Engineer: The site on bacterial septicolysin mixes exposed hydrophobic side chains with charged ones, so a binder has to cover a greasy surface without burying a charge that has no partner. We start from a 74-residue minibinder.

Target: MPLRCLKPYVLKEINLKLAEALSIRADLQRKVSQLKERILRNAKIQVDEKPAEDPNELLLDLNQASKELVALVKKINKTNNVLKFDQNNTMADILAEREQLASLRDLYRELAKQATVSQDRYKKLEIKFMPAVDVKTVQKQADDYAKQFRELDVRIQALNWTVDLIE

Starting binder: MRRRRRRLTREQRSFLKGLLILGISPRDAEAVTERMFERGLTSTEAFVEFINVIMEEPMTLEEMLEAADEIAAE

Predicted complex (target, then binder):
Amino acid sequence: MPLRCLKPYVLKEINLKLAEALSIRADLQRKVSQLKERILRNAKIQVDEKPAEDPNELLLDLNQASKELVALVKKINKTNNVLKFDQNNTMADILAEREQLASLRDLYRELAKQATVSQDRYKKLEIKFMPAVDVKTVQKQADDYAKQFRELDVRIQALNWTVDLIE
Amino acid sequence: MRRRRRRLTREQRSFLKGLLILGISPRDAEAVTERMFERGLTSTEAFVEFINVIMEEPMTLEEMLEAADEIAAE
């Protein structure tokens, strides 16, 4: 589209896949973040100098990008709520389970890390610590959650390529 | 290019990308995609059913193609 104007009927024949929409969402999120940073960086200028970038113009760009992001997020949410992942679950249900697996994986990893006695961080006070949990068992559970997450995530990502974004 | 056999449609390329994410080799994924489309298995529901079958155990290309044919016969 950059050098030639495509006819509208060609655009009507191309539906975004959910995977493509998710990629565009990531791009928009990054654009909004970058615009926010540029705006704040240019909030003050020296007297008698021009700003490197006009924050008022950047705010207009941010507003437009934010509207596009919200509109896209609404379509993604609608698609995930309608899409059946299996007999009993929508994609939205499965995405919630994936987030739970990631959260448990992260908790068990951090617990294993925090329970691991490495050195006397209170050496000068001669305080001794020991694990309150079986670190080996906790790490195994963390690994199991990580495996479950990867297996579910791979299936979700594969399905995202087969589904058209609604609207 | 001399290695190209025929052009995949946009829908076929999307299915192929899904199969690649599952770890199927590009050559096998292309063959499976072509077979599934030849059998009319183009819907998300068909893809889900196929994934469920092939993820139960390791499969050869022939086994995956047979799975596609069996799903289509349903």

How do they meet?

Analyst: Every structure and binding outcome here is computed, not measured. On the binder's first helix, Arg10 and Glu11 form salt bridges with target Glu20 and Lys17, while Lys17 and Ile21 lie against target Trp161. On its third helix, Thr44, Phe47, Val48, Asn52 and Met55 run along target Thr162, Leu159 and Arg155. Note that each chain has its own Lys17. Every candidate is compared with its parent, the best design so far.

Engineer: Is K17A harmful or helpful to the complex?

Analyst: Harmful, by prediction. Binder Lys17 rests against target Trp161, and with alanine there is no reliable bound arrangement to inspect. Lysine's long hydrocarbon stem can cover an aromatic ring, which a methyl group probably cannot reach. The lysine stays.

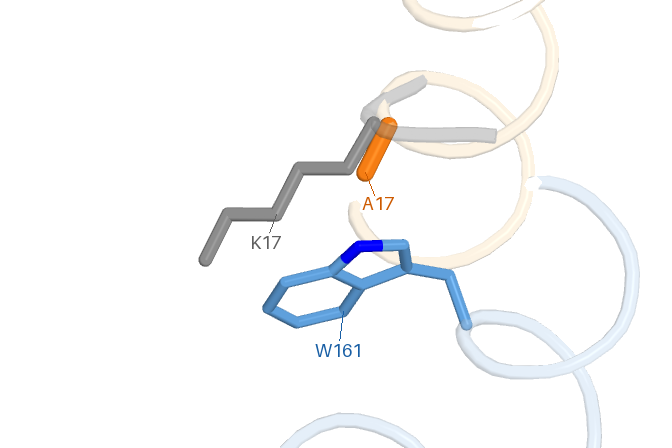
Binder mutation K17A beside target Trp161, with the old side chain gray, the new one orange and the target blue. Dashes in these pictures mark polar contacts in a single prediction; the text follows the consensus of the predictions, so the two can differ.

Engineer: If we swap in E11R, G18D and F47Y, does the binder hold on any differently?

Analyst: Yes, it is predicted to lose much of its hold, and the candidate is dropped. In the parent, Glu11 pairs with target Lys17, Gly18 grazes target Ala158 and Trp161, and Phe47 covers target Leu159 and Thr162. The candidate's placement is uncertain. Charge reversal, a crowded carboxylate or a buried hydroxyl could each be responsible.

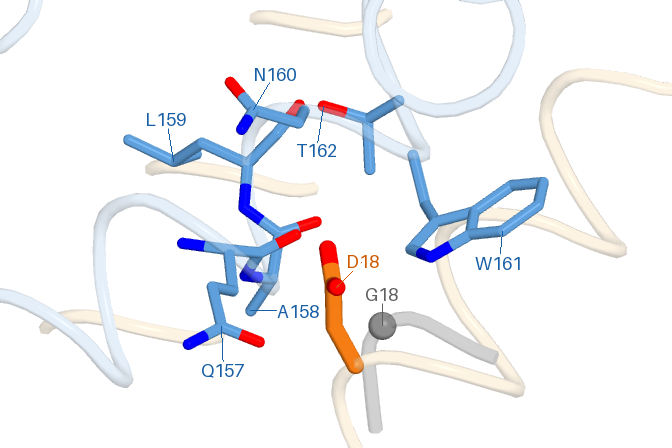
G18D laid onto the parent's pose, near target Ala158, Trp161 and Thr162.

Engineer: Does the candidate with I21V, V48L and E57R outperform the parent?

Analyst: Yes, its predicted binding is far better, and it becomes the parent. Binder Val21 keeps target Gln157 and Ala158 but gives up Trp161. Leu48 still meets target Leu159 and now reaches Phe85, while binder Thr44 gains a hydrogen bond to target Thr162. Position 57, in a binder loop, has no lasting contact before or after. Wider hydrophobic coverage by leucine is a plausible cause, but no single mutation can be credited.

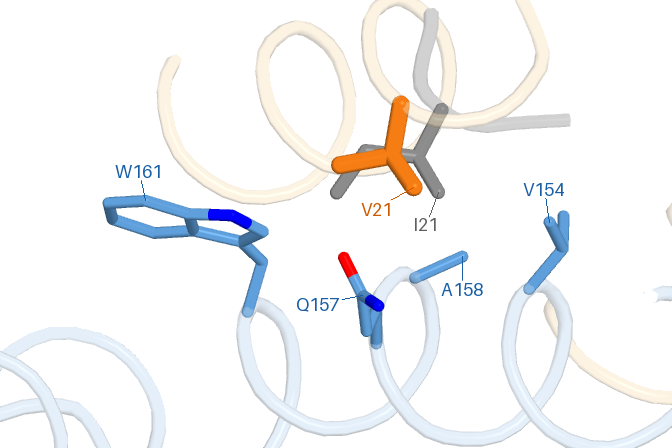
I21V among target Val154, Gln157, Ala158 and Trp161.

Engineer: Does E11Y make this a weaker binder?

Analyst: Yes, weaker in the prediction, so Glu11 stays. The glutamate forms a salt bridge with target Lys17, whereas tyrosine only brushes that lysine. The mutation also removes a negative charge near target Asp164, but that relief apparently does not repay the lost pairing.

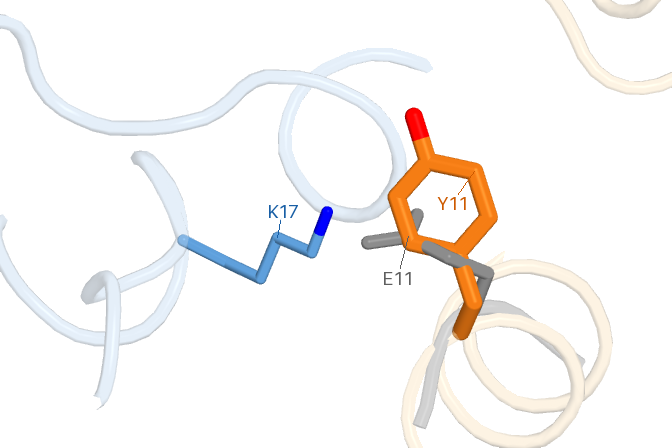
E11Y beside target Lys17.

Engineer: Does R10K help or harm the complex?

Analyst: Neither; it is predicted to be roughly neutral, and the parent keeps Arg10. The arginine lies against target Ile14 and hydrogen-bonds to the backbone of Asn15, close to the like charge of target Lys17. Lysine merely skims Asn15, which suggests that those arginine contacts bring little net benefit.

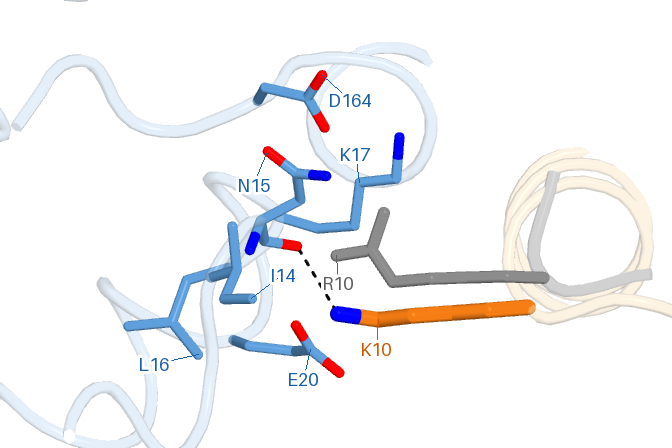
R10K near target Ile14, Asn15, Lys17 and Glu20.

Engineer: With S14R, does the binder hold the target any differently?

Analyst: Yes, its modelled hold is far weaker, so the mutation is discarded. Binder Ser14 sits against target Lys17. Arginine adds contact with target Trp161 and a salt bridge to Glu20, but also brings positive charge next to that lysine. Repulsion or crowding may outweigh the gains, so added contacts need not mean a better interface.

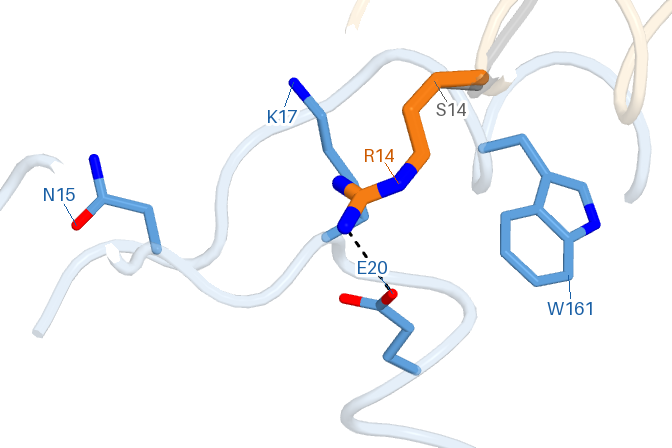
S14R with target Asn15, Lys17, Glu20 and Trp161.

Engineer: Does combining S14R, K17A and V21R outperform the parent?

Analyst: No, it is predicted to underperform by a wide margin. In the parent these positions meet target Lys17, Trp161, and Gln157 with Ala158, respectively; the candidate has no trustworthy placement. S14R and K17A are each unfavorable alone, so this says little about Arg21 itself.

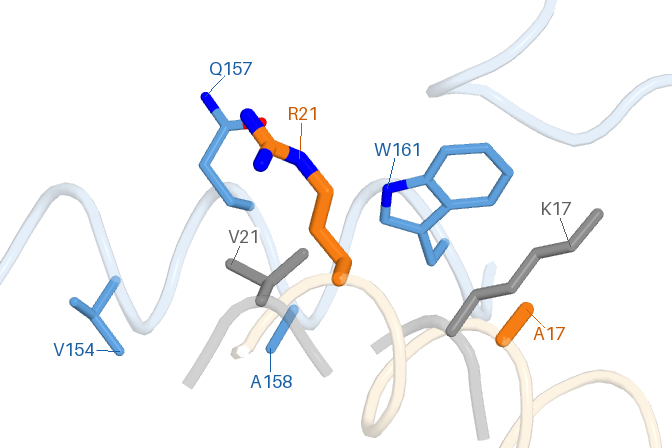
V21R and K17A near target Gln157, Ala158 and Trp161.

Engineer: Is the binder weaker with E11W?

Analyst: Yes, it is expected to be weaker. Tryptophan lies against target Lys17 and Asp164 but cannot form glutamate's salt bridge. Together with the tyrosine result, this suggests that binder position 11 gains more from charge pairing than from aromatic surface. Glu11 is kept.

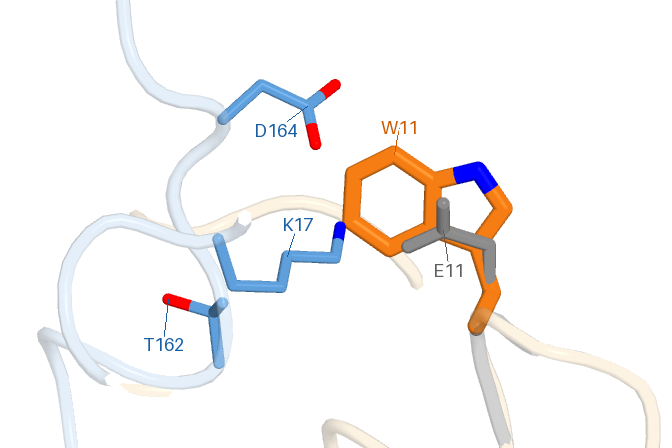
E11W beside target Lys17, Thr162 and Asp164.

Engineer: Are R10Y, V21D and F47V together harmful or helpful?

Analyst: Very harmful, as computed, and none is kept. The parent's Arg10 meets target Ile14 and Asn15, Val21 meets Gln157 and Ala158, and Phe47 spans Ala158, Leu159 and Thr162. The new contacts cannot be read with confidence. Burying aspartate and shrinking the phenylalanine are both plausible costs, though they cannot be separated.

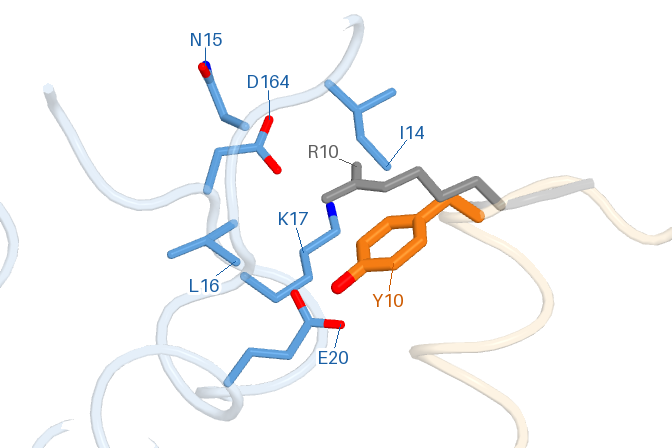
R10Y overlaid on the parent's pose, near target Ile14, Asn15, Lys17 and Glu20.

Engineer: If we swap in V21P, does the hold change?

Analyst: Yes, the predicted hold loosens, so Val21 stays. Proline keeps target Gln157 but loses Ala158. Binder Leu22 also leaves Ala158, and binder Thr44 loses its hydrogen bond to the backbone of target Thr162. Proline lacks the amide hydrogen used within a helix, so it may distort the first helix and shift the binder's seating.

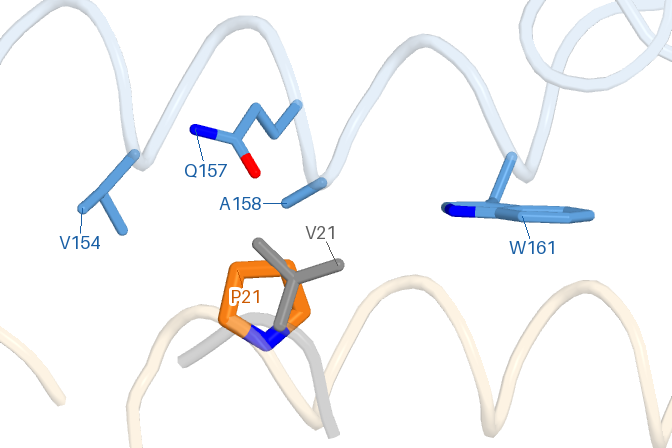
V21P among target Val154, Gln157, Ala158 and Trp161.

Engineer: Does the candidate with E11I, N52M and M55G bind better than the parent?

Analyst: No, it is predicted to bind far worse, with no settled position on the target. It removes Glu11's salt bridge to target Lys17, along with the asparagine that hydrogen-bonds to target Arg155 and the methionine that lies against it. Glycine may also loosen the helix. Each mutation's share is unknown, and the parent stands.

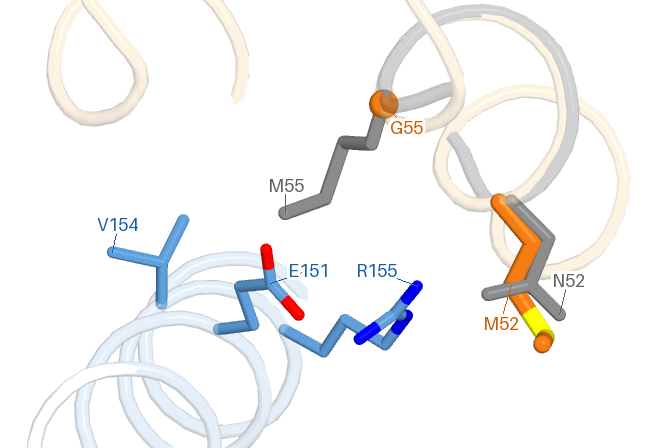
N52M and M55G laid onto the parent's pose, beside target Glu151, Val154 and Arg155.

Engineer: Do R10I, T44K and F47A make a weaker binder?

Analyst: Yes, much weaker by prediction, so they are left behind. In the parent, Arg10 hydrogen-bonds to target Asn15, Thr44 engages target Thr162 and Val163, and Phe47 covers the patch around target Leu159. No dependable arrangement emerges for the candidate. Losing the ring could leave a hollow, but the other mutations may also contribute.

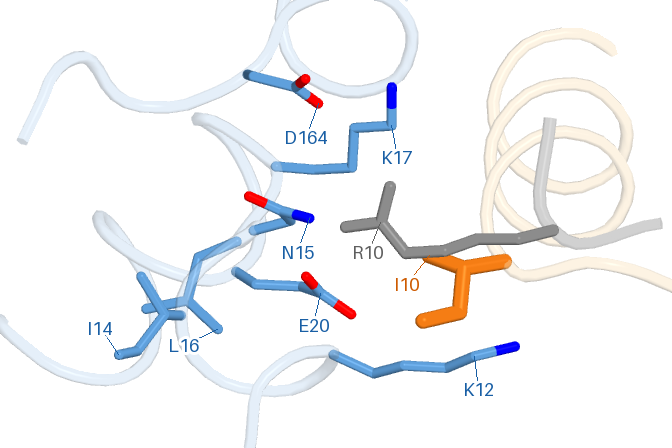
R10I near target Ile14, Asn15, Lys17 and Glu20.

Engineer: Is F47H helpful or harmful?

Analyst: Strongly harmful in the prediction, so Phe47 stays. Phenylalanine touches target Ala158, Leu159 and Thr162, whereas histidine retains only Thr162. Binder Ile51 picks up Ala158, and binder Thr44 loses a hydrogen bond to Thr162. This candidate isolates position 47, and the likely lesson is that a smaller, more polar ring covers this largely nonpolar patch poorly.

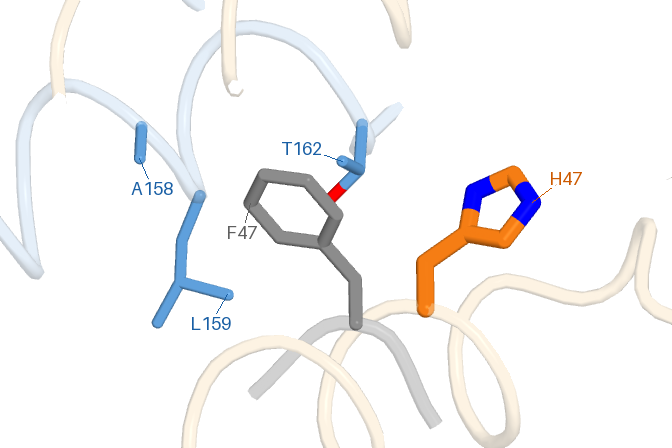
F47H against target Ala158, Leu159 and Thr162.

Engineer: With S14M, V21N and F47L swapped in, does the binder hold on differently?

Analyst: Yes, it is expected to hold far less well, and the parent remains. The original side chains meet target Lys17 and the stretch from Gln157 to Thr162; where their replacements sit is unclear. Asparagine may be too polar beside target Ala158, leucine may not fill the ring's space, or methionine may crowd its site.

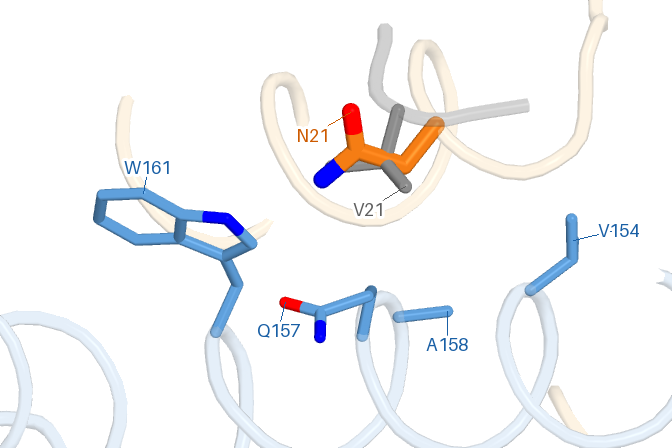
V21N near target Val154, Gln157, Ala158 and Trp161.

Engineer: Does T44P outperform the parent?

Analyst: Yes, it is predicted to bind better and becomes the parent. Binder Thr44 hydrogen-bonds to target Thr162, including its backbone, and touches Val163. Proline gives up those bonds and nestles against both residues. Hydrogen bonds can yield little when water offers the same, so a rigid nonpolar ring may serve better. Proline is also generally tolerated near the start of a helix, which may explain the contrast with position 21.

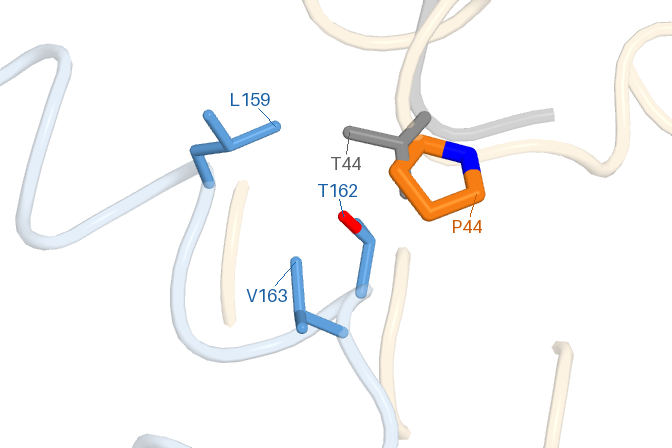
T44P beside target Leu159, Thr162 and Val163.

Engineer: Does V53I weaken the binder?

Analyst: No, predicted binding is equivalent, and Val53 is kept. Although this position is on the binder's third helix, neither side chain makes sustained contact with the target, so the extra carbon probably has little to act on.

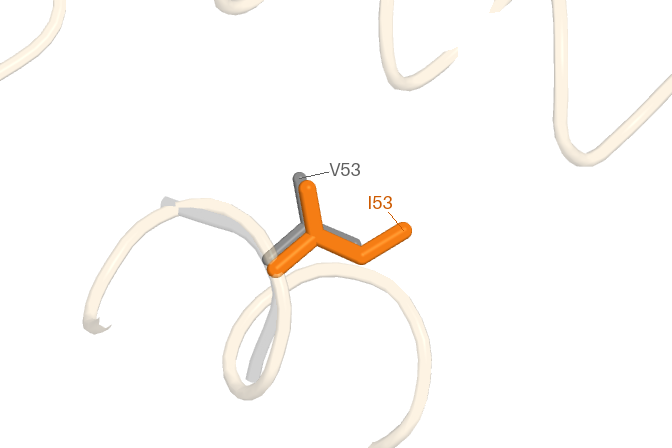
V53I on the binder, with no target residue close enough to draw.

Engineer: Is S14N harmful or helpful to the complex?

Analyst: Neither; it is modelled as roughly neutral, so Ser14 stays. Asparagine keeps the contact with target Lys17 and adds Trp161 without evident benefit. Set beside the arginine result, this suggests room for a modest, uncharged side chain.

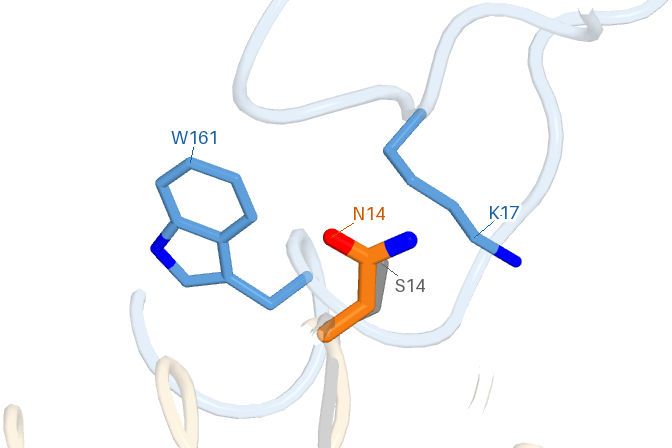
S14N beside target Lys17 and Trp161.

Engineer: Which design comes out best overall?

Analyst: The one carrying I21V, T44P, V48L and E57R. It is predicted to bind far better than the start, with a confidently modelled interface.

Final binder: MRRRRRRLTREQRSFLKGLLVLGISPRDAEAVTERMFERGLTSPEAFLEFINVIMERPMTLEEMLEAADEIAAE

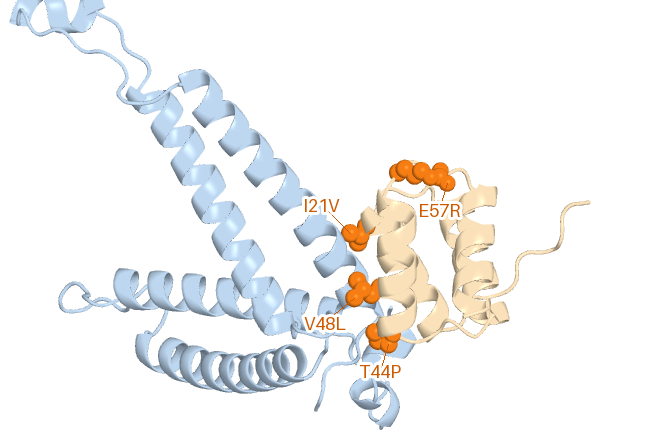
The final complex, with the target pale blue, the binder pale orange and the side chains changed from the start as orange spheres.

Engineer: What does this target want from a binder?

Analyst: The predictions favor nonpolar coverage of the target from Val154 to Val163. Binder Phe47 over target Ala158, Leu159 and Thr162 has strong support, and proline is preferred to threonine at binder position 44. Val21 against target Ala158 and Leu48 reaching target Phe85 fit the same picture, though their benefit is seen only together with Arg57. Binder Ile51, Asn52 and Met55 surround target Arg155, but none is tested alone.

On the first helix, the predictions favor the long Lys17 side chain against target Trp161, an acidic residue at 11 facing target Lys17, and a small neutral residue at 14, while position 10 accepts arginine or lysine. They disfavor aromatics at 11, arginine at 14, alanine at 17, proline at 21 and histidine at 47.